Editing a minibinder against a DRTGG domain-containing protein

The target was a bacterial DRTGG domain-containing protein.

Target sequence: MRLSEVKRILKAQVATGEDRLDMEIMAGAGGDLMSDILRGPKEGVLLLSGLNNIQSVRTAVIAGASALILVRDKIPDDDMKDQARENGLPLLTTPFTMFTACGRLFSAGLRGVEKKRPE

Starting binder sequence: GREEELRELREMERLMRERVRNMGPLEEQVEIAEGMVALLEPALKRLERALRRDPGDAELALMTRRARGDIETWEDFAEEVKREMQ

Folding the sequences together gives this model.
Amino acid sequence: MRLSEVKRILKAQVATGEDRLDMEIMAGAGGDLMSDILRGPKEGVLLLSGLNNIQSVRTAVIAGASALILVRDKIPDDDMKDQARENGLPLLTTPFTMFTACGRLFSAGLRGVEKKRPE
Amino acid sequence: GREEELRELREMERLMRERVRNMGPLEEQVEIAEGMVALLEPALKRLERALRRDPGDAELALMTRRARGDIETWEDFAEEVKREMQ
């Protein structure tokens, strides 16, 4: 799934990284999965977070995530946008809650980061 | 098998350290590493409490050991960077 399609599904706004919307997204992860994300596959992983702070951006960069989505219409500050831009991390915002955002993406066929796909 | 899995874990750790090294000056690198410890400590405390309730749970024991190891890795990284600042 392209990041441009994720943007459409989530009715998202681009805070930074609009030139990277054609990248491929292979899986999604959200919520309090920081330790699991740091250990799991990272390439092609979209991260969703409710934490509107620099640490969310830092964690996404460290994990090697392909993009970061802030839920609940959070507005990242300039430090967050600068850190994301400098590290090539697309940063988007969505009006949806975490549950709704994850649910819309899952319904559109995006899967989680589980090592074995649940059927 | 196991040797390949260990090699992959070591590569992931190197990659994460390299990413932190590229995110800013030494002072910011320390702040980032200490921030990762602060994020992991509550998770470790919850795992330790759960393991105390079910000490025979092998997966819970593994998760607890891994969380401890992650904290130690970030603490060691922070100390390494602090020595470079001197």

Every structure and binding outcome described here was computed rather than measured.

Variant 1. R19Y, E31W and R66M each replaced a charged residue, one per binder helix. The starting design served as the template (the best design so far) and had no reliable pose from which to read contacts. Relative to it, predicted affinity decreased. The variant could not be placed confidently either, so contacts offered no explanation.

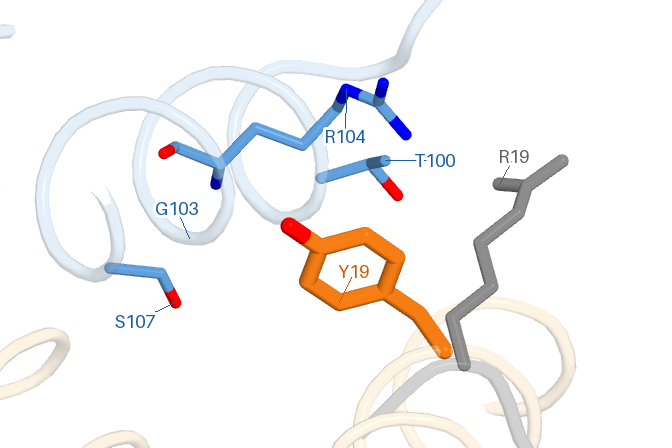
R19Y near target Thr100, Gly103, Arg104 and Ser107, with the old binder laid onto the new pose, the old side chain gray, the new one orange and target residues blue. In every panel, a dashed line is a polar contact in that particular model; the text goes by what most predictions agree on, which may be fewer bonds.

Variant 2. N22R added a positive charge to binder helix 1 and L39A shortened a side chain on helix 2, neither site having a known partner. The pair was expected to lower affinity. The pose stayed uncertain, and the template was kept.

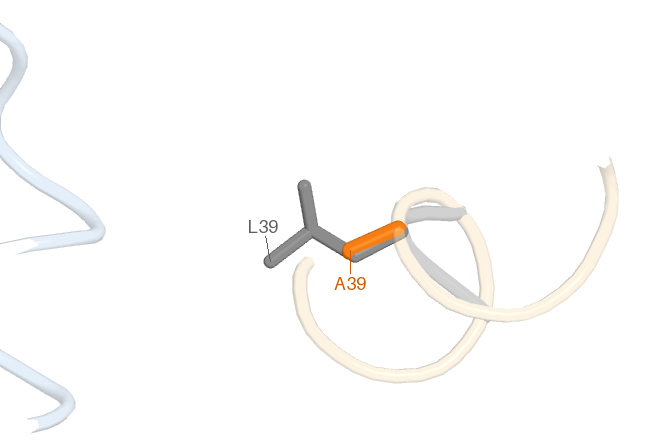
L39A, with the old binder laid onto the new pose and no target residue near enough to draw.

Variant 3. E48L on helix 2 and D70F on helix 3 exchanged acidic binder residues, again without assignable contacts, for hydrophobic ones. Against the target, this variant was predicted to perform about on par with the template. The added nonpolar surface produced no dependable pose, and the edits were set aside.

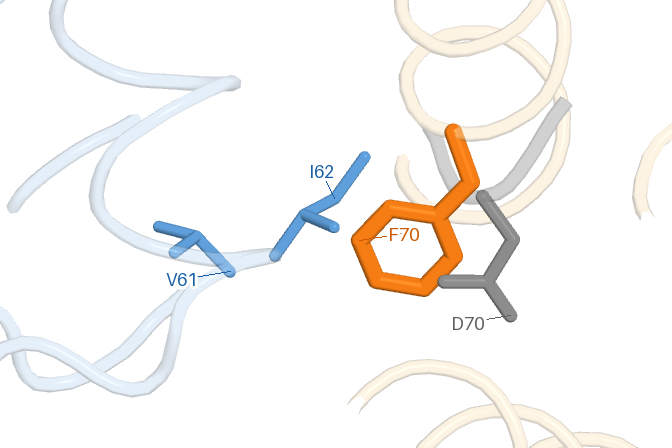
D70F near target Val61 and Ile62, with the old binder laid onto the new pose.

Variant 4. I32V trimmed a side chain on binder helix 2, and R66K swapped one positive group for another on helix 3. What the old residues touched was unknown. The prediction marked this as probably a worse binder. With the placement still unresolved, no cause could be identified.

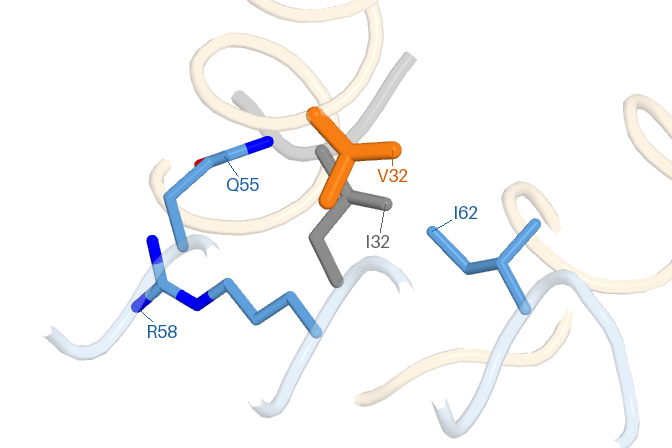
I32V beside target Gln55, Arg58 and Ile62.

Variant 5. M36E and L40V made one hydrophobic residue of binder helix 2 acidic and another smaller; neither had established contacts. The model expected binding to fall. Losing nonpolar surface may have mattered, but there was no trustworthy pose to check this against. The starting design remained the template.

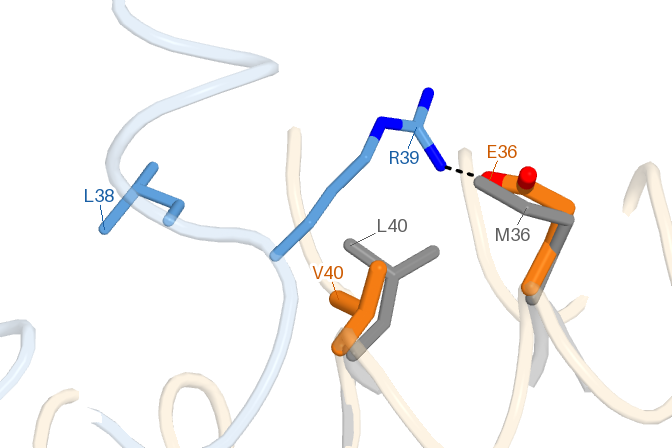
M36E and L40V near target Leu38 and Arg39, with the old binder laid onto the new pose.

Variant 6. E5K and N22R on binder helix 1 were combined with D70F on helix 3, all at sites without defined partners. Predicted affinity increased greatly, and a confident pose emerged. Binder Phe70 lay against Leu38 on a target helix, plausibly a better match for that nonpolar side chain than aspartate. Binder Arg22 only grazed target Asn87, while Lys5 sat near the like-charged target Lys115, which explained no gain. N22R and D70F had each appeared in other combinations without benefit, so no single edit could be credited. All three entered the template.

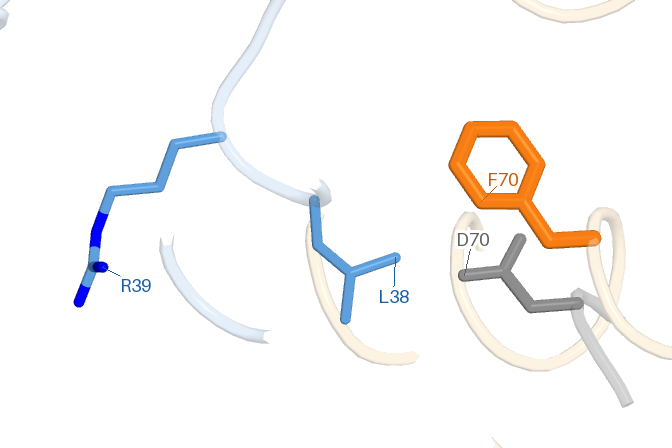
D70F beside target Leu38 and Arg39.

Variant 7. The edits were E8L, M12F and A67M. Binder Glu8 had touched target Pro41 and formed a salt bridge with Lys115, Met12 had covered the target loop at Gly40 and Pro41, and Ala67 had rested on target Leu38. The set was expected to lower affinity. Phe12 also reached target Arg39 and Ala63, but Leu8 had no lasting partner and Met67 merely brushed Arg39. Elsewhere, binder Ile32 lost target Ile62, and Leu40 shifted from target Met34 to Ser35. Bulkier side chains may have disturbed the fit.

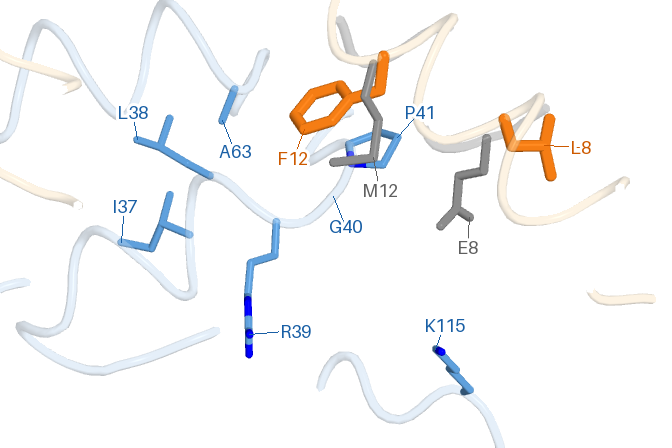
M12F and E8L with target residues including Arg39, Gly40, Pro41, Ala63 and Lys115.

Variant 8. K5E restored the binder's original glutamate near target Lys115, and M16V shortened a helix 1 methionine that had leaned on target Ile62. This variant was predicted to perform far worse than the template. Its pose became uncertain, even though the charge reversal looked attractive on paper. Valine has less reach than methionine and suits helices less well, but its effect could not be separated from losing Lys5.

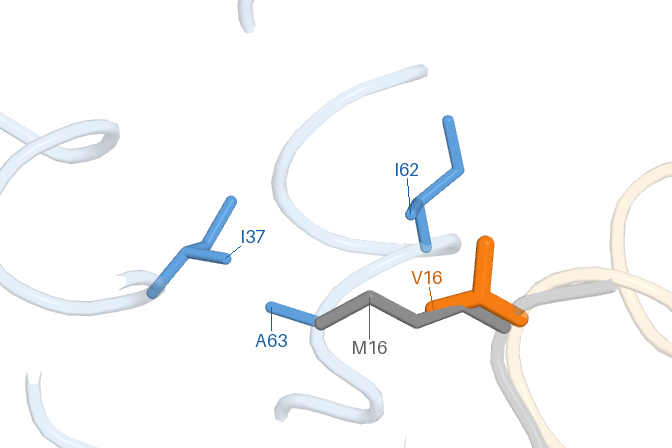
M16V beside target Ile37, Ile62 and Ala63.

Variant 9. M16F put a ring at that same contact with target Ile62, while V30I changed a binder residue with no steady partner. The result was predicted to be a worse binder. Phe16 kept Ile62 and added target Ile37, Pro41 and Ala63, and Ile30 stayed uninvolved. However, binder Glu8 lost both Pro41 and its salt bridge to target Lys115. The ring may have gained its contacts at the expense of the rest of helix 1.

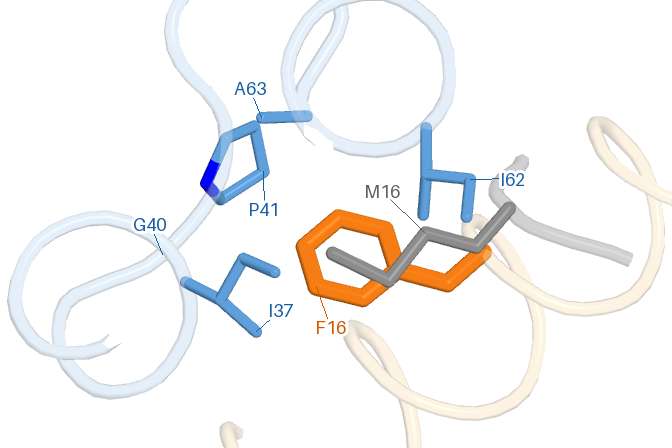
M16F among target Ile37, Gly40, Pro41, Ile62 and Ala63.

Variant 10. R19Q and L39N introduced neutral amides. Binder Arg19 had formed a salt bridge with target Glu43, hydrogen-bonded to the backbone of Ile62 and lain against Ile62 and Gly64; binder Leu39 had touched target Met34. The model expected binding to fall sharply, and no reliable pose remained. Glutamine lacks arginine's charge and reach, and asparagine is polar and a poor helix former, so either could have contributed.

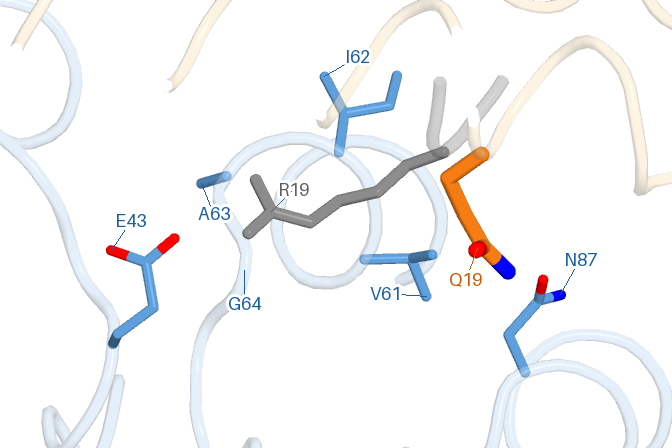
R19Q laid onto the earlier design's pose, with target residues including Glu43, Ile62 and Gly64.

Variant 11. M12D, I32R and A67E put a charge on each binder helix. Met12 had contacted target Gly40 and Pro41, Ile32 target Arg58 and Ile62, and Ala67 target Leu38. Computed affinity decreased greatly relative to the template, and the binder could no longer be placed with confidence. Burying charges against nonpolar groups was a likely cost, and Arg32 may also have repelled target Arg58.

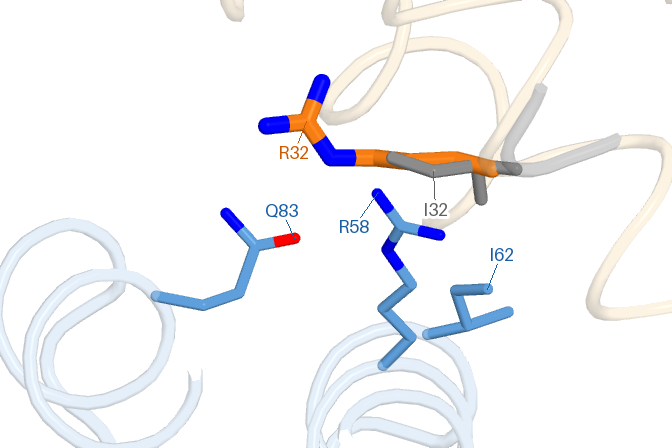
I32R laid onto the earlier design's pose, near target Arg58, Ile62 and Gln83.

Variant 12. K5N, E8G and R66W came together. Binder Lys5 had been near target Lys115, and Glu8 had engaged Lys115 and Pro41. Binder Arg66 had lain on target Leu38 and hydrogen-bonded to the backbones of Leu38 and Arg39. The edits were expected to lower affinity severely, and they left the pose unresolved. Tryptophan cannot reproduce arginine's array of hydrogen-bond donors, while glycine removes the acid and can loosen a helix; both were plausible causes.

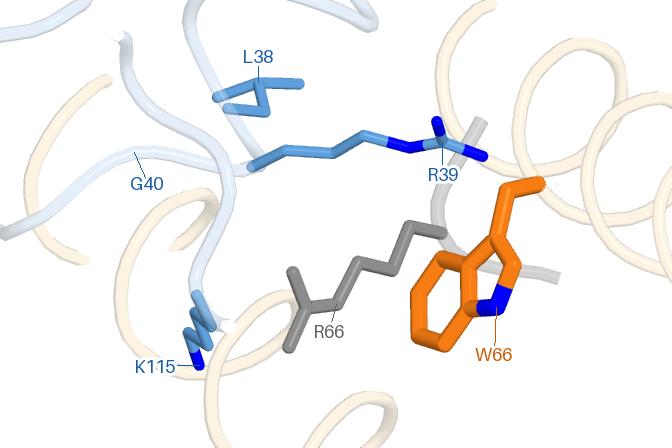
R66W beside target Leu38, Arg39, Gly40 and Lys115.

Variant 13. A38K and L39A altered neighbors on binder helix 2, where Ala38 had no stable contact and Leu39 had touched target Met34. This variant was predicted to perform better than the template. Lys38 found no steady partner, while Ala39 settled against target Gln55. The smaller side chain may have let the helix seat more comfortably, although Lys38 could have helped indirectly. L39A had also been in the unsuccessful variant 2, so any benefit probably depended on context. Both edits were carried forward.

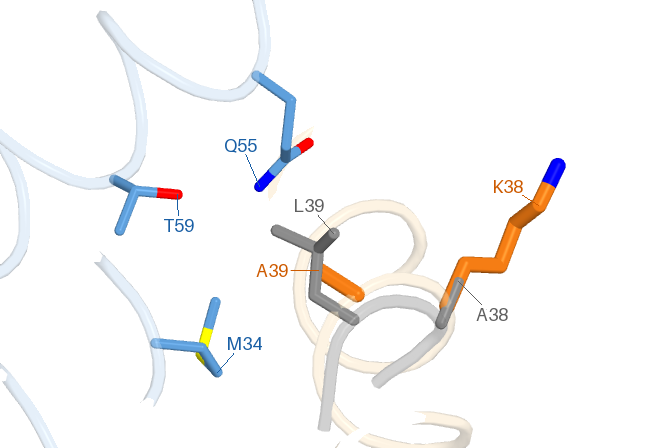
L39A and A38K with target Met34, Gln55 and Thr59.

Variant 14. E8Q, L15W and V20Y all lay on binder helix 1. In the new template, Glu8 rested on target Pro41, Leu15 skimmed target Glu43, and Val20 met target Ile62. The prediction was for a much worse binder, with no dependable pose. The large rings may have crowded the interface, particularly at Ile62, though neutralizing Glu8 could also have mattered.

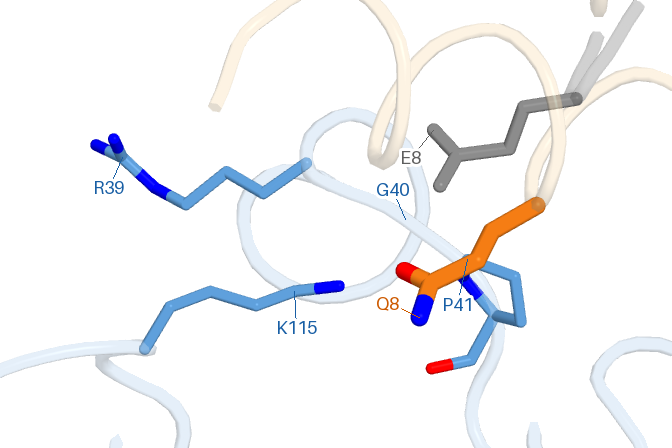
E8Q laid onto the earlier design's pose, near target Arg39, Gly40, Pro41 and Lys115.

Variant 15. A43V and A67K enlarged two binder alanines, the first in slight contact with target Met34 and the second tucked against target Leu38. The model expected binding to fall steeply, and the placement became uncertain. Methionine, glutamate and lysine at position 67 had now all appeared in losing variants. This suggested little room beside Leu38, although none was tried alone.

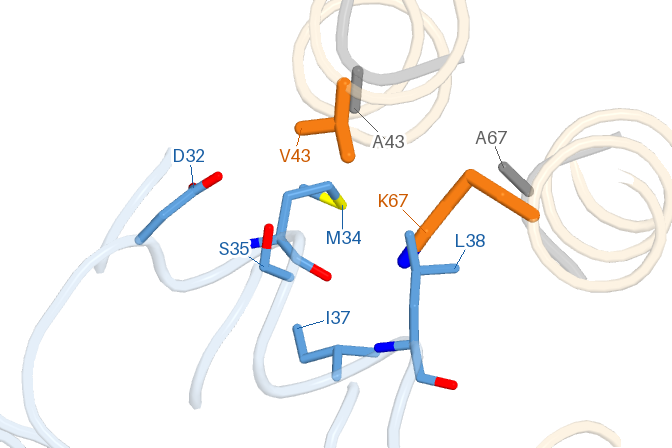
A67K and A43V laid onto the earlier design's pose, near target Asp32, Met34, Ser35, Ile37 and Leu38.

Variant 16. E28Q, E31Q and G35Y changed binder helix 2. Both glutamates had formed salt bridges with target Arg58, Glu28 had also hydrogen-bonded to target Gln83, and Gly35 had just reached target Gln55. With the template as reference, predicted affinity decreased. Gln28 only brushed Arg58 and Gln83, and Gln31 made no lasting contact. Tyr35 lay against Gln55, which binder Ala39 no longer touched. Lost charge pairing was a likely cause, perhaps compounded by the tyrosine's bulk.

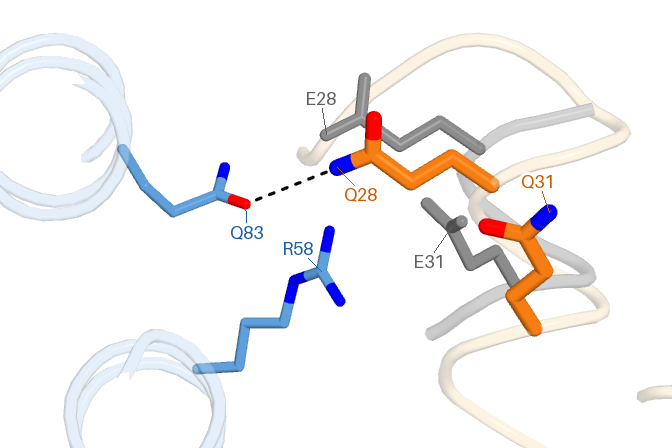
E28Q and E31Q beside target Arg58 and Gln83.

Variant 17. V20G removed a binder side chain that had touched target Ile62, and M63H replaced a helix 3 methionine that had stretched across target Ser35, Leu38 and Arg39. The pair was expected to lower affinity greatly. No confident placement survived. Glycine probably sacrificed packing and helix stability, and the more polar, less flexible histidine may have fitted poorly around Leu38.

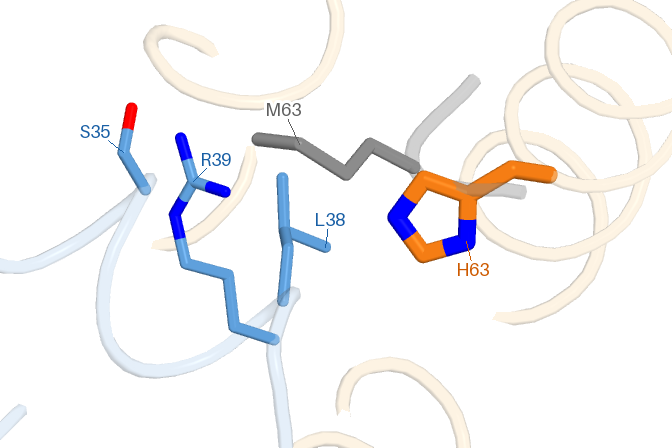
M63H laid onto the earlier design's pose, near target Ser35, Leu38 and Arg39.

Variant 18. A50E changed a binder helix 2 residue with no steady target contact, and W74F reduced a helix 3 ring that had rested on target Ile62. The prediction marked this as probably a better binder. Phe74 still met Ile62, and Glu50 had no regular partner. Elsewhere, binder Glu28 lost its hydrogen bond to target Gln83, Met36 left target Met34, and Arg66 approached the like-charged target Lys115. The smaller ring may have fitted more easily, but the contacts did not explain the gain. Both edits were kept.

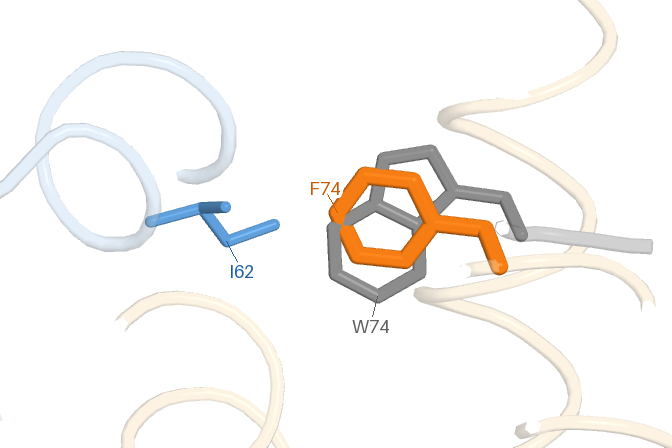
W74F beside target Ile62.

Variant 18 was the best design overall, with a confidently modelled interface and far better predicted binding than the start. It carried E5K, N22R, A38K, L39A, A50E, D70F and W74F.

Final binder sequence: GREEKLRELREMERLMRERVRRMGPLEEQVEIAEGMVKALEPALKRLERELRRDPGDAELALMTRRARGFIETFEDFAEEVKREMQ

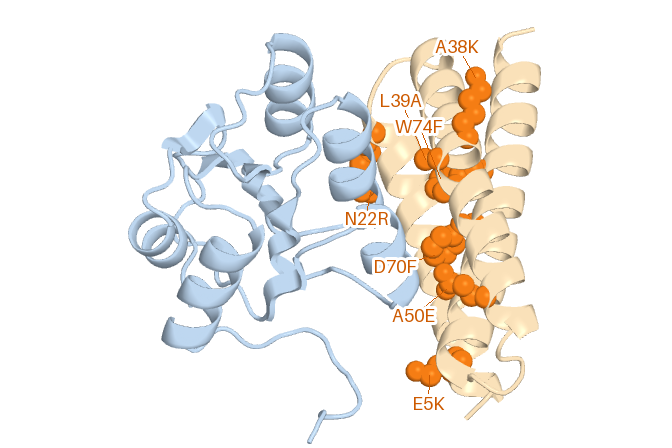
The whole final complex, with the target pale blue, the binder pale orange and side chains that differ from the start shown as orange spheres.

The predictions favored a binder that covered two nonpolar patches on the target's helices. Target Ile62 was surrounded by binder Met16, Val20, Met23, Ile32, Met36 and Phe74. Target Leu38 was met by a flexible methionine at binder position 63, a small alanine at 67 and an aromatic ring at 70. Nearby, binder Met12 covered target Gly40 and Pro41, and binder Leu40 touched target Met34.

Around this packing, the favored design paired opposite charges: binder Glu28 and Glu31 with target Arg58, Glu8 with target Lys115, Glu59 with target Arg39, Arg46 with target Asp32, and Arg19 with target Glu43. Binder Arg19 and Arg66 also donated hydrogen bonds to the target's backbone. Lys5 was present in every confidently placed design, for reasons its contacts did not reveal.

Because edits always came in groups, the preference at any one position remained an inference. Taken together, the predictions favored keeping these charged partners and closely fitting hydrophobic side chains. They disfavored putting charges into the nonpolar patches, neutralizing the acids facing target Arg58, shortening binder positions 16 and 20, and adding bulk at positions 12, 16, 20 or 67, even when the larger residue touched more of the target.